Designing an antibody Fv against a Flavobacteriaceae fibronectin type-III domain

The starting design was an antibody Fv set against the strands of a fibronectin type-III domain-containing protein from Flavobacteriaceae. Computation, not measurement, supplied every structure and every judgment of whether a change strengthened, weakened or preserved binding.

Target sequence (possibly one domain of the protein): MKRWILCLSLLCFSCDDITEVEDISEETLVVLAPVNDAVVITNNLTFTWEGVEAAETYHLQIATPNFASAVQIVKDTTLNTTSFATTLNNNSYQWRVRAEKSGYHTTYTTQNFRVEE

Starting design: VH: DVQLQESGPSLVKPSQTLSLTCSVTGDSVARGYWSWIRKFPGNRLEYMGYVEDEGETFYNPSLKSRISITRDTSKNQYYLDLNSVTTEDTATYYCANLRPGYWGQGTLVTVSA VL: DIVLTQSPATLSVTPGNSVSLSCRASQSIDGQLHWYQQKSHESPRLLIKYASTLDSGIPSRFRGRGRGTRFRLSINSVETEDFGMYFCQQSDDGPGTFGGGTKLEIK

Predicted complex (target, then binder):
């Protein structure tokens, strides 16, 4: 209703901009695992998240101990799936993932976790 | 209609900084992933690093102490600085956007005394 | 680092025949493998992304397959324009690494 009324008033200002924008920057990516502050007891990890509609790819990074103070960026990958599997040494980590489409993207959704096998 | 073109010196002396510019038309360097890749004699390719739309960078660990990739969105350009070069840095340098897959023509840089 | 080993180093073929190029990763990279073609004095051109997805404008005679550590690029009925270098590239661990290449040449 509010958008329909706005489209009527925007006939003079190009309503097409509202309907043609596949700008996913306001979407929120929801992570599934590992969740924030998880302690993972295996060195074989699978990172999973909910897909964002219209997304083409996902950009995932893993840092130790975190991105702000990164000693190392251990993974930097772009995926067309919603899961990523890798092996990590025992350490403290931060991981983040965002959805991407045509130069637009969500903000990163970021989680801390630790590996203790 | 996306075009990338490298510019800069073709000859650099050892211990100097190699500085290259990539000029981009048909797309904005403010968005996406803007990379430098080099090809050594013998056809070996090396991914050097990238800068992305929030200005964050990711560098090849073998180059991390020597490399800087920056951009100027008002000029629609991005840059490579590689410090303390040696003859091992002689290569053809490409600017590229690998998402989706645009490459510049490449520029040969020779490092020689 | 992830090492990509391409084989054969050189592949000689008569136009019209079909070929298959191999890329093997030193560890699993899932489906995070891409194929590039580079002709003499040209920039690389993306052919296949994510192991099997054909890039826009690439002829359907190109086909990629594989997952994990073993990947192949197939060219059905090679044409004269297909001769050149072929590189695989992984994007599972940054920075991405490239294979050593396979030269496809006329027999």
């Amino acid at each position: 209703m509010k958008r329909w009324i706005l489209c009527l008033s925007l006939l003079c200002f190009s309503c097409d901009d509202i309907t043609e924008v596949e700008d996913i920057s306001e979407e929120t990516l929801v992570v599934l695992a590992p969740v924030n502050d998880a302690v993972v007891i295996t060195n074989n990890l699978t990172f999973t998240w909910e897909g964002v509609e219209a997304a083409e790819t996902y950009h995932l990074q893993i840092a130790t101990p975190n991105f702000a103070s990164a000693v190392q960026i251990v993974k930097d990958t772009t995926l067309n799936t919603t899961s990523f599997a890798t092996t990590l040494n025992n350490n403290s980590y931060q991981w983040r993932v965002r959805a991407e489409k045509s130069g637009y993207h969500t903000t990163y959704t970021t989680q801390n976790f630790r590996v203790e096998e | 209609d996306v075009q990338l073109q490298e510019s800069g010196p073709s000859l650099v002396k050892p211990s100097q900084t190699l500085s290259l510019t990539c000029s981009v038309t048909g797309d904005s360097v403010a968005r996406g992933y803007w990379s430098w890749i080099r090809k050594f004699p013998g056809n070996r390719l090396e991914y050097m690093g990238y800068v992305e739309d929030e200005g964050e960078t990711f560098y090849n660990p073998s180059l991390k102490s020597r490399i800087s990739i920056t951009r100027d969105t008002s000029k629609n350009q991005y840059y490579l600085d590689l410090n303390s070069v040696t003859t091992e840095d002689t290569a053809t340098y490409y600017c590229a956007n690998l998402r989706p897959g645009y490459w510049g023509q490449g520029t040969l840089v020779t490092v020689s005394a | 680092d992830i090492v990509l080993t391409q084989s054969p180093a050189t592949l000689s073929v008569t136009p019209g025949n079909s070929v298959s190029l191999s890329c093997r990763a030193s560890q699993s990279i899932d489906g995070q493998l891409h194929w590039y073609q580079q002709k003499s004095h040209e920039s690389p051109r993306l052919l296949i992304k994510y192991a099997s997805t054909l890039d826009s404008g690439i002829p359907s005679r190109f086909r990629g397959r594989g997952r994990g550590t073993r990947f192949r690029l197939s060219i059905n009925s090679v044409e004269t324009e297909d001769f050149g270098m072929y590189f695989c590239q992984q994007s599972d661990d940054g920075p991405g690494t490239f294979g050593g290449g396979t030269k496809l040449e006329i027999k």

Numbering is sequential along each chain. H: and L: mark the binder's heavy and light chains, and unprefixed residues belong to the target.

In CDR-H1, H:Tyr33 hydrogen-bonded to target His59, Arg98 and Glu100. In CDR-H2, H:Glu52 and H:Asp53 formed salt bridges with Arg98, while H:Tyr50 and H:Phe58 lay against Asp76. The light chain followed the strand from Lys75 to Leu79 and reached the loop residue Asn80. Each design was built from and compared with the best so far, called the reference, which was initially the starting design.

1. H:Y50F/L:D92E was predicted to make the binder less sticky toward the target. H:Tyr50 had donated a hydrogen bond to Asp76 through the hydroxyl that phenylalanine lacks. L:Asp92, in CDR-L3, had paired with Lys75 and rested on Phe84; glutamate kept the charge on a longer arm. The variant had no reliable pose, so its contacts and the responsible substitution remained unknown.

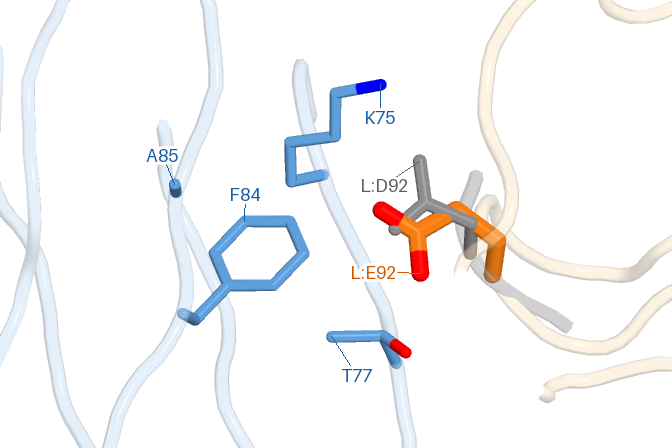
L:D92E near target Lys75, Thr77 and Phe84, with the old side chain gray, the new one orange and target residues blue. The close-ups each come from a single predicted structure, whose polar contacts are dashed; the description keeps to bonds found in a majority of the models.

2. Adding H:Y33F/H:R99V was expected to weaken binding. Phenylalanine kept the ring that had packed on His59 and Glu100, but not the hydrogen-bonding hydroxyl. In CDR-H3, valine could not reproduce the hydrogen bond from H:Arg99 to Thr78. Either loss might have mattered, but the model gave no trustworthy placement to check.

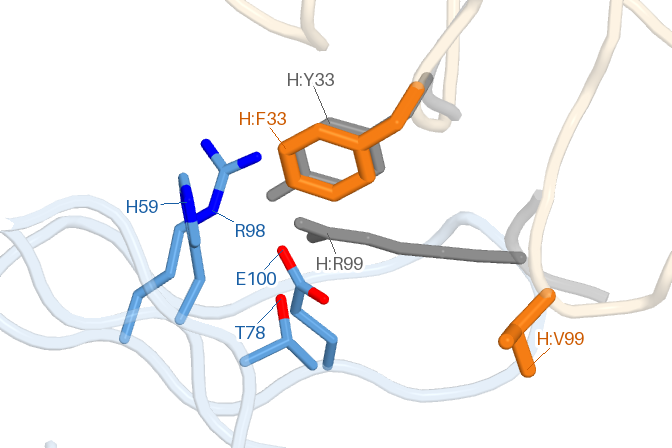
H:Y33F/H:R99V laid onto the earlier design's pose, with target His59, Thr78, Arg98 and Glu100.

3. H:E54Y/H:F58Y was computed to be unfavorable for binding. H:Glu54 had packed on the loop residue His105, and H:Phe58 on Ile73 and Asp76. Tyrosine added bulk and removed a charge at the first site, and added a hydroxyl at the second. With the pose uncertain, the contacts offered no explanation.

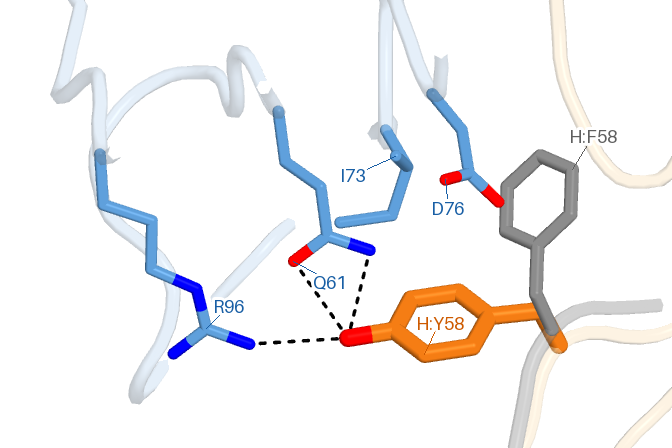
H:F58Y near target Gln61, Ile73, Asp76 and Arg96.

4. Following H:F58S/L:D30F, the modelled complex was less stable. Serine removed the ring that had covered Ile73 and Asp76, plausibly costing nonpolar contact. L:Asp30, in CDR-L1, had made no lasting contact with the target, and the pose was too doubtful to show whether phenylalanine found one.

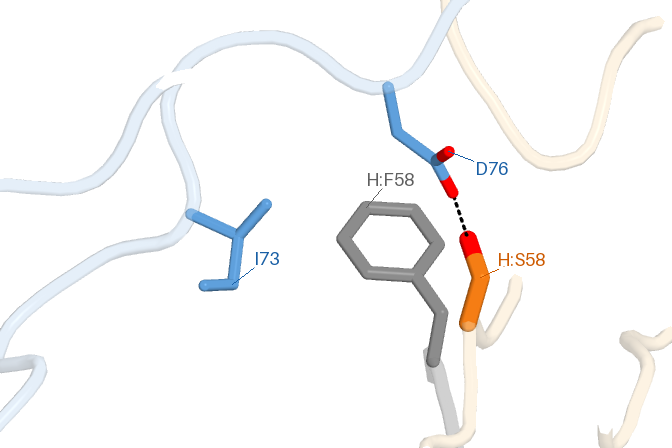
H:F58S beside target Ile73 and Asp76.

5. When H:Y33Q/L:Q32I was assessed, it was predicted to bind less strongly than the reference. Glutamine can form hydrogen bonds, but lacks the reach and flat surface that H:Tyr33 had offered to His59, Arg98 and Glu100. Isoleucine replaced L:Gln32, which had packed on Leu79, with a branched, nonpolar group. Neither could be placed with confidence.

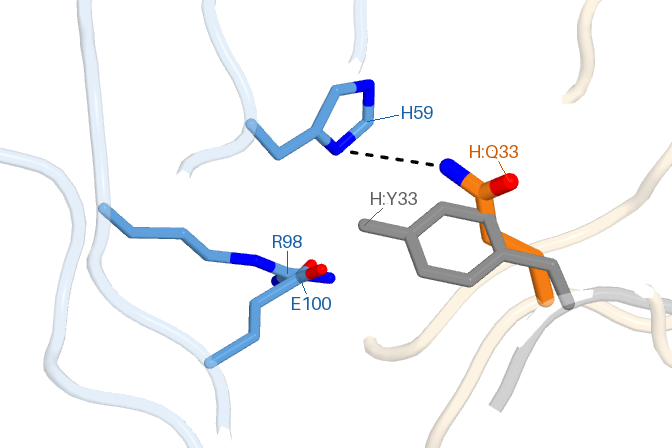
H:Y33Q beside target His59, Arg98 and Glu100.

6. H:F58W/L:G94D left the binder less sticky toward the target in the prediction. Tryptophan enlarged the ring at Ile73 and Asp76. In CDR-L3, L:Gly94 had only grazed Asp76, so aspartate there risked bringing like charges together. That repulsion remained a guess, since no dependable pose emerged.

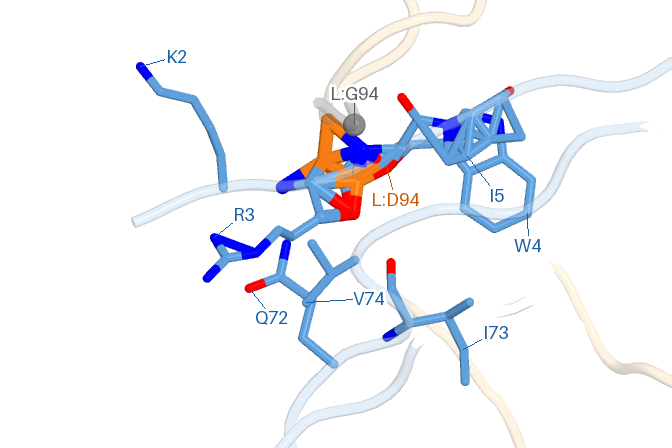
L:G94D with target Lys2 through Ile5 and Gln72 through Val74.

7. Introducing H:Y33H/L:G94H was expected to loosen binding. Histidine kept a ring at H:33, but a shorter one that might not span His59, Arg98 and Glu100. At L:94 it put a polar ring where glycine had scarcely met Asp76. The pose was unresolved, and the effects could not be separated.

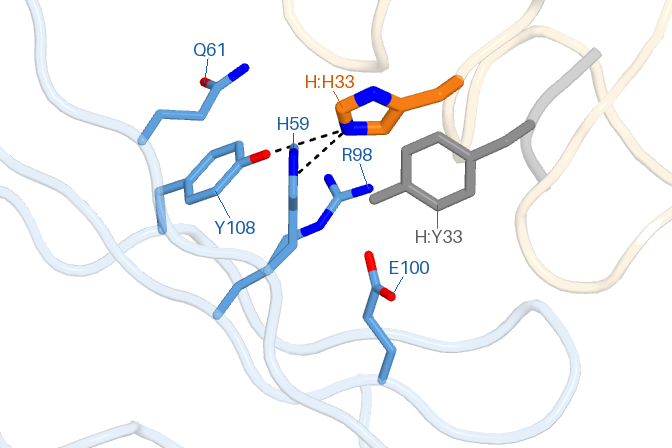
H:Y33H among target His59, Gln61, Arg98, Glu100 and Tyr108.

8. H:F58W/L:S91D was predicted to be unfavorable for binding, and it lacked a credible pose. L:Ser91, in CDR-L3, had hydrogen-bonded to Thr77 through its backbone, which a new side chain need not disturb. Tryptophan again displaced H:Phe58 from Ile73 and Asp76. Its presence in design 6 too suggested a poor fit, although it was never tested alone.

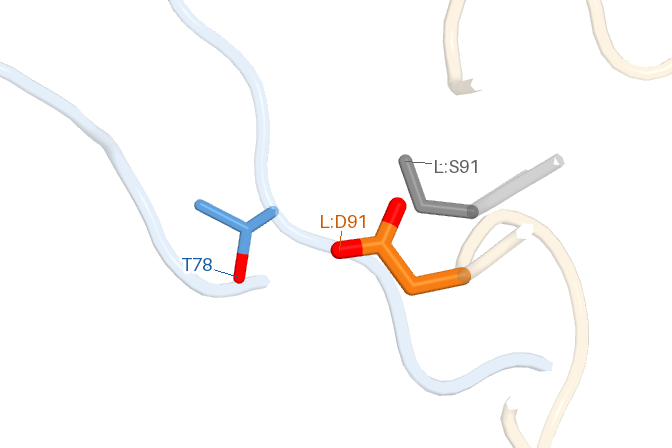
L:S91D near target Thr78.

9. After H:R99I/L:Y50Q, the complex was computed to be less stable. Isoleucine could not replace the hydrogen bond from H:Arg99 to Thr78. In CDR-L2, L:Tyr50 had bonded to the Thr78 backbone while lying on Leu79 and Asn80, a broad contact that glutamine would probably struggle to match. No convincing pose was available to confirm this.

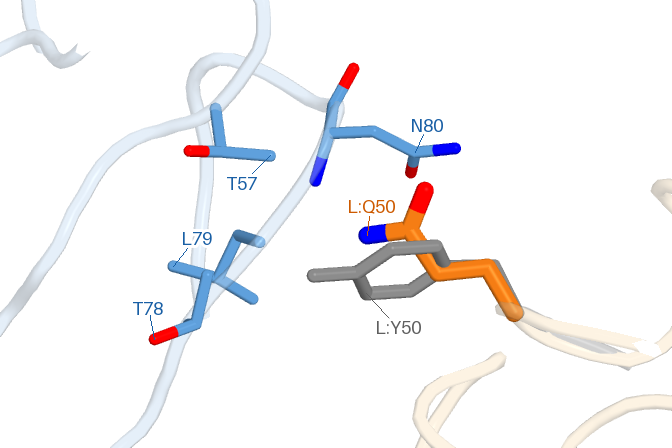
L:Y50Q laid onto the earlier design's pose, with target Thr57, Thr78, Leu79 and Asn80.

10. The H:Y50E/H:E54G variant was assessed next and was predicted to bind more weakly than the reference. Glutamate put a negative charge where H:Tyr50 had bonded to the acidic Asp76, and glycine removed the side chain lying on His105. The pose was uncertain, but this result and design 1 were both consistent with Asp76 preferring the tyrosine hydroxyl.

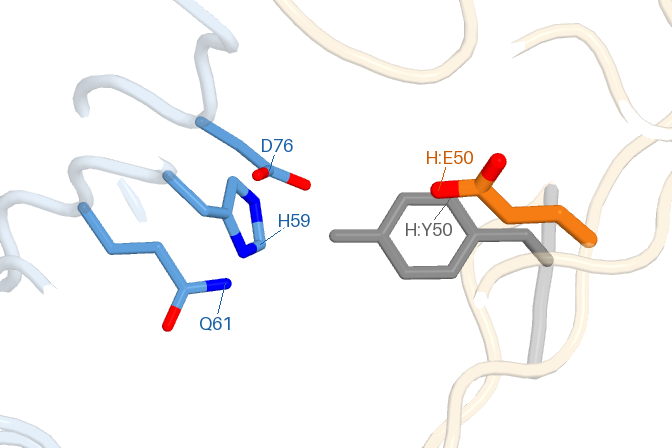
H:Y50E near target His59, Gln61 and Asp76.

11. L:S91D/L:G94I made the binder far stickier toward the target in the prediction. Where glycine had only brushed Asp76, L:Ile94 packed along Ile73, Val74, Lys75 and Asp76. L:Asp91 kept the backbone hydrogen bond to Thr77. Elsewhere, L:Gln32 gained a hydrogen bond to the Thr78 backbone, and L:Asp92 lost its salt bridge with Lys75. The new packing was the likeliest source of the gain, though neither substitution was isolated. Both were kept in the new reference.

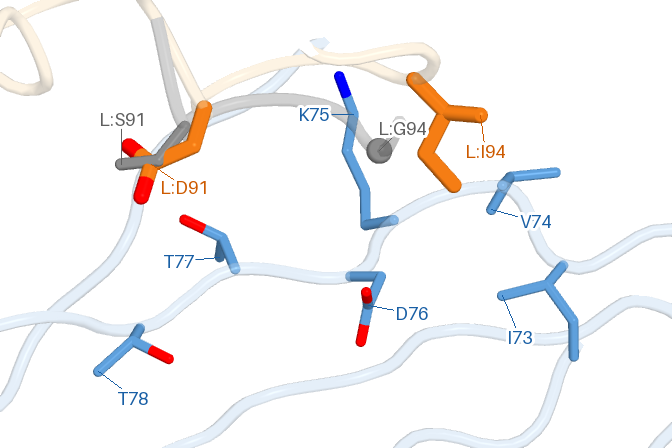
L:S91D/L:G94I along target Ile73 through Thr78.

12. Adding H:G32D/L:D93N to that reference was expected to weaken binding. Neither glycine nor aspartate at H:32 made steady contact with the target. L:Asp93 by now formed a salt bridge with Lys75, which asparagine reduced to a hydrogen bond, and L:Gln32 lost its packing on Leu79. The missing charge pair was a plausible cause, although replacing glycine could also have strained CDR-H1.

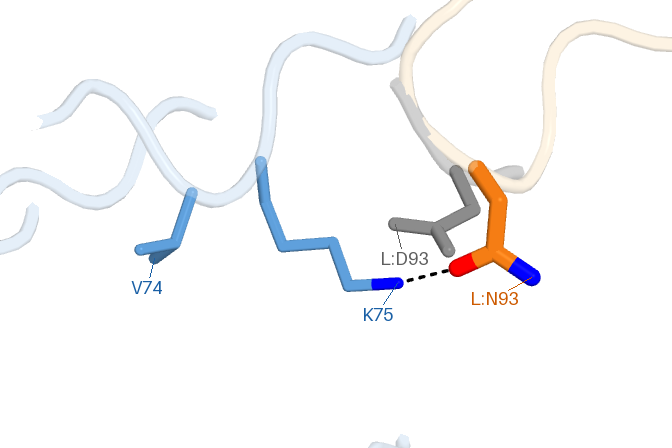
L:D93N beside target Val74 and Lys75.

13. H:Y33Q/L:D93E was computed to be strongly unfavorable for binding, and no reliable pose remained. Glutamine again removed the tyrosine that had engaged His59, Arg98 and Glu100. Glutamate preserved the charge that had paired with Lys75 but lengthened the side chain. Earlier results cast suspicion on the loss of H:Tyr33 without clearing L:Glu93.

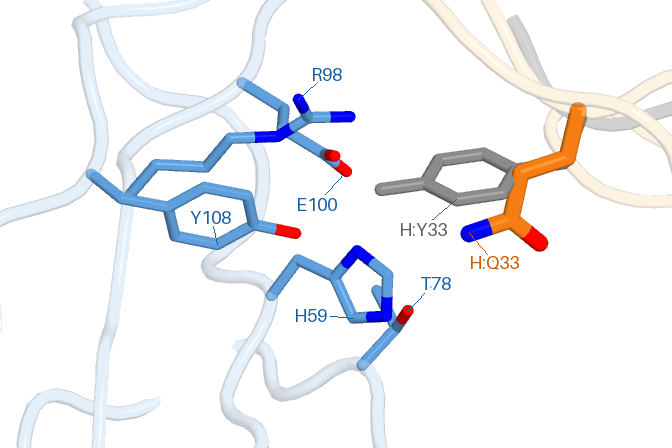
H:Y33Q among target His59, Thr78, Arg98, Glu100 and Tyr108.

14. Following L:T53I/L:D92G, the modelled complex was more stable. In CDR-L2, L:Ile53 only skimmed Asn80, as threonine had. L:Asp92 had been in marginal contact with Lys75, Thr77 and Phe84, and glycine stayed just within reach of Thr77 and Phe84. H:Tyr50 gained a hydrogen bond to His59, while H:Arg99 stopped packing on Thr78 and L:Gln32 on Leu79. These shifts did not clearly explain the gain; shedding a charge that no longer formed a salt bridge may have helped. This design became the reference.

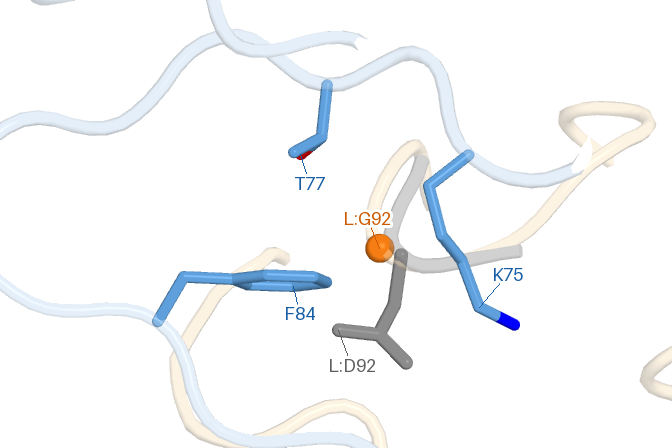
L:D92G near target Lys75, Thr77 and Phe84.

15. On assessment, H:Y33L/L:I94F was predicted to bind far less strongly than the reference. H:Leu33 still packed on His59, but lost the contact with Glu100 and all of the tyrosine's hydrogen bonds. L:Phe94 packed only on Asp76, whereas isoleucine had followed the strand from Ile73. H:Phe58 traded Asp76 for Gln61, and H:Tyr50 lost its bond to His59. Both substitutions thinned the interface, so both may have contributed.

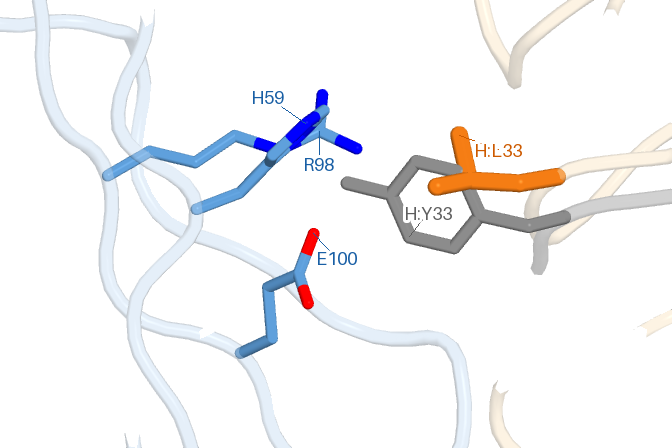
H:Y33L beside target His59, Arg98 and Glu100.

16. L:D30M/L:G96Y was predicted to make the binder stickier toward the target. L:Asp30 had only grazed Ala85, whereas the flexible, nonpolar methionine packed on Phe84 and Ala85. In CDR-L3, L:Gly96 had made no steady contact, but tyrosine hydrogen-bonded to both the backbone and the side chain of Asp76. H:Tyr50 lost a hydrogen bond to Gln61. The added contacts presumably outweighed that loss, though their shares were unknown, and both substitutions were kept.

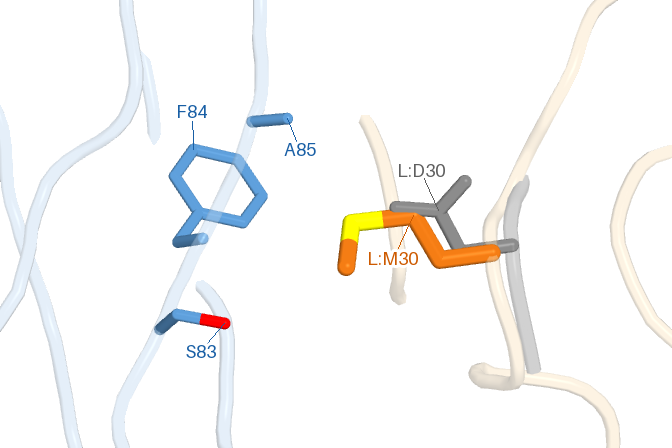
L:D30M beside target Ser83, Phe84 and Ala85.

Design 16 was the best overall, with a confidently modelled interface and far stronger predicted binding than the start. It carried L:D30M/L:T53I/L:S91D/L:D92G/L:G94I/L:G96Y and an unchanged heavy chain.

Final design: VH: DVQLQESGPSLVKPSQTLSLTCSVTGDSVARGYWSWIRKFPGNRLEYMGYVEDEGETFYNPSLKSRISITRDTSKNQYYLDLNSVTTEDTATYYCANLRPGYWGQGTLVTVSA VL: DIVLTQSPATLSVTPGNSVSLSCRASQSIMGQLHWYQQKSHESPRLLIKYASILDSGIPSRFRGRGRGTRFRLSINSVETEDFGMYFCQQDGDIPYTFGGGTKLEIK

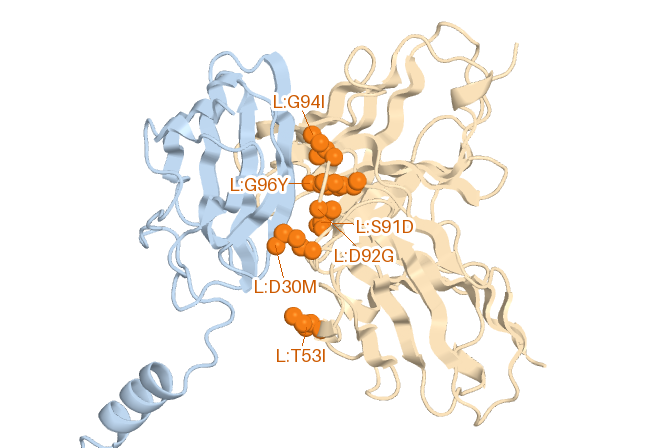
The whole final complex, with the target pale blue, the binder pale orange and the side chains that differ from the start as orange spheres.

For this target, the predictions favored a heavy chain with tyrosine at H:33 facing His59, Arg98 and Glu100, tyrosine at H:50 facing His59 and Asp76, and phenylalanine at H:58 over Ile73 and Asp76. Acidic H:Glu52 and H:Asp53 paired with Arg98 in the final model, though neither was varied, and H:Glu54 met His105.

On the light chain, they favored filling open space along the target's strands: a branched aliphatic side chain at L:94 against Val74 and Asp76, tyrosine at L:96 bonding to Asp76, and methionine at L:30 on Phe84 and Ala85. Aspartate at L:93 suited Lys75, while L:Gln32, L:Tyr50 and the L:91 backbone held the stretch from Thr77 to Asn80.

The predictions disfavored designs that replaced H:Tyr33, H:Tyr50, H:Phe58, L:Tyr50 or L:Asp93, even conservatively, along with those that put a nonpolar residue at H:99 or an acid or ring at L:94. Because every substitution came with a partner, these preferences were inferences from pairs, firmest where a pattern recurred, as it did at H:Tyr33.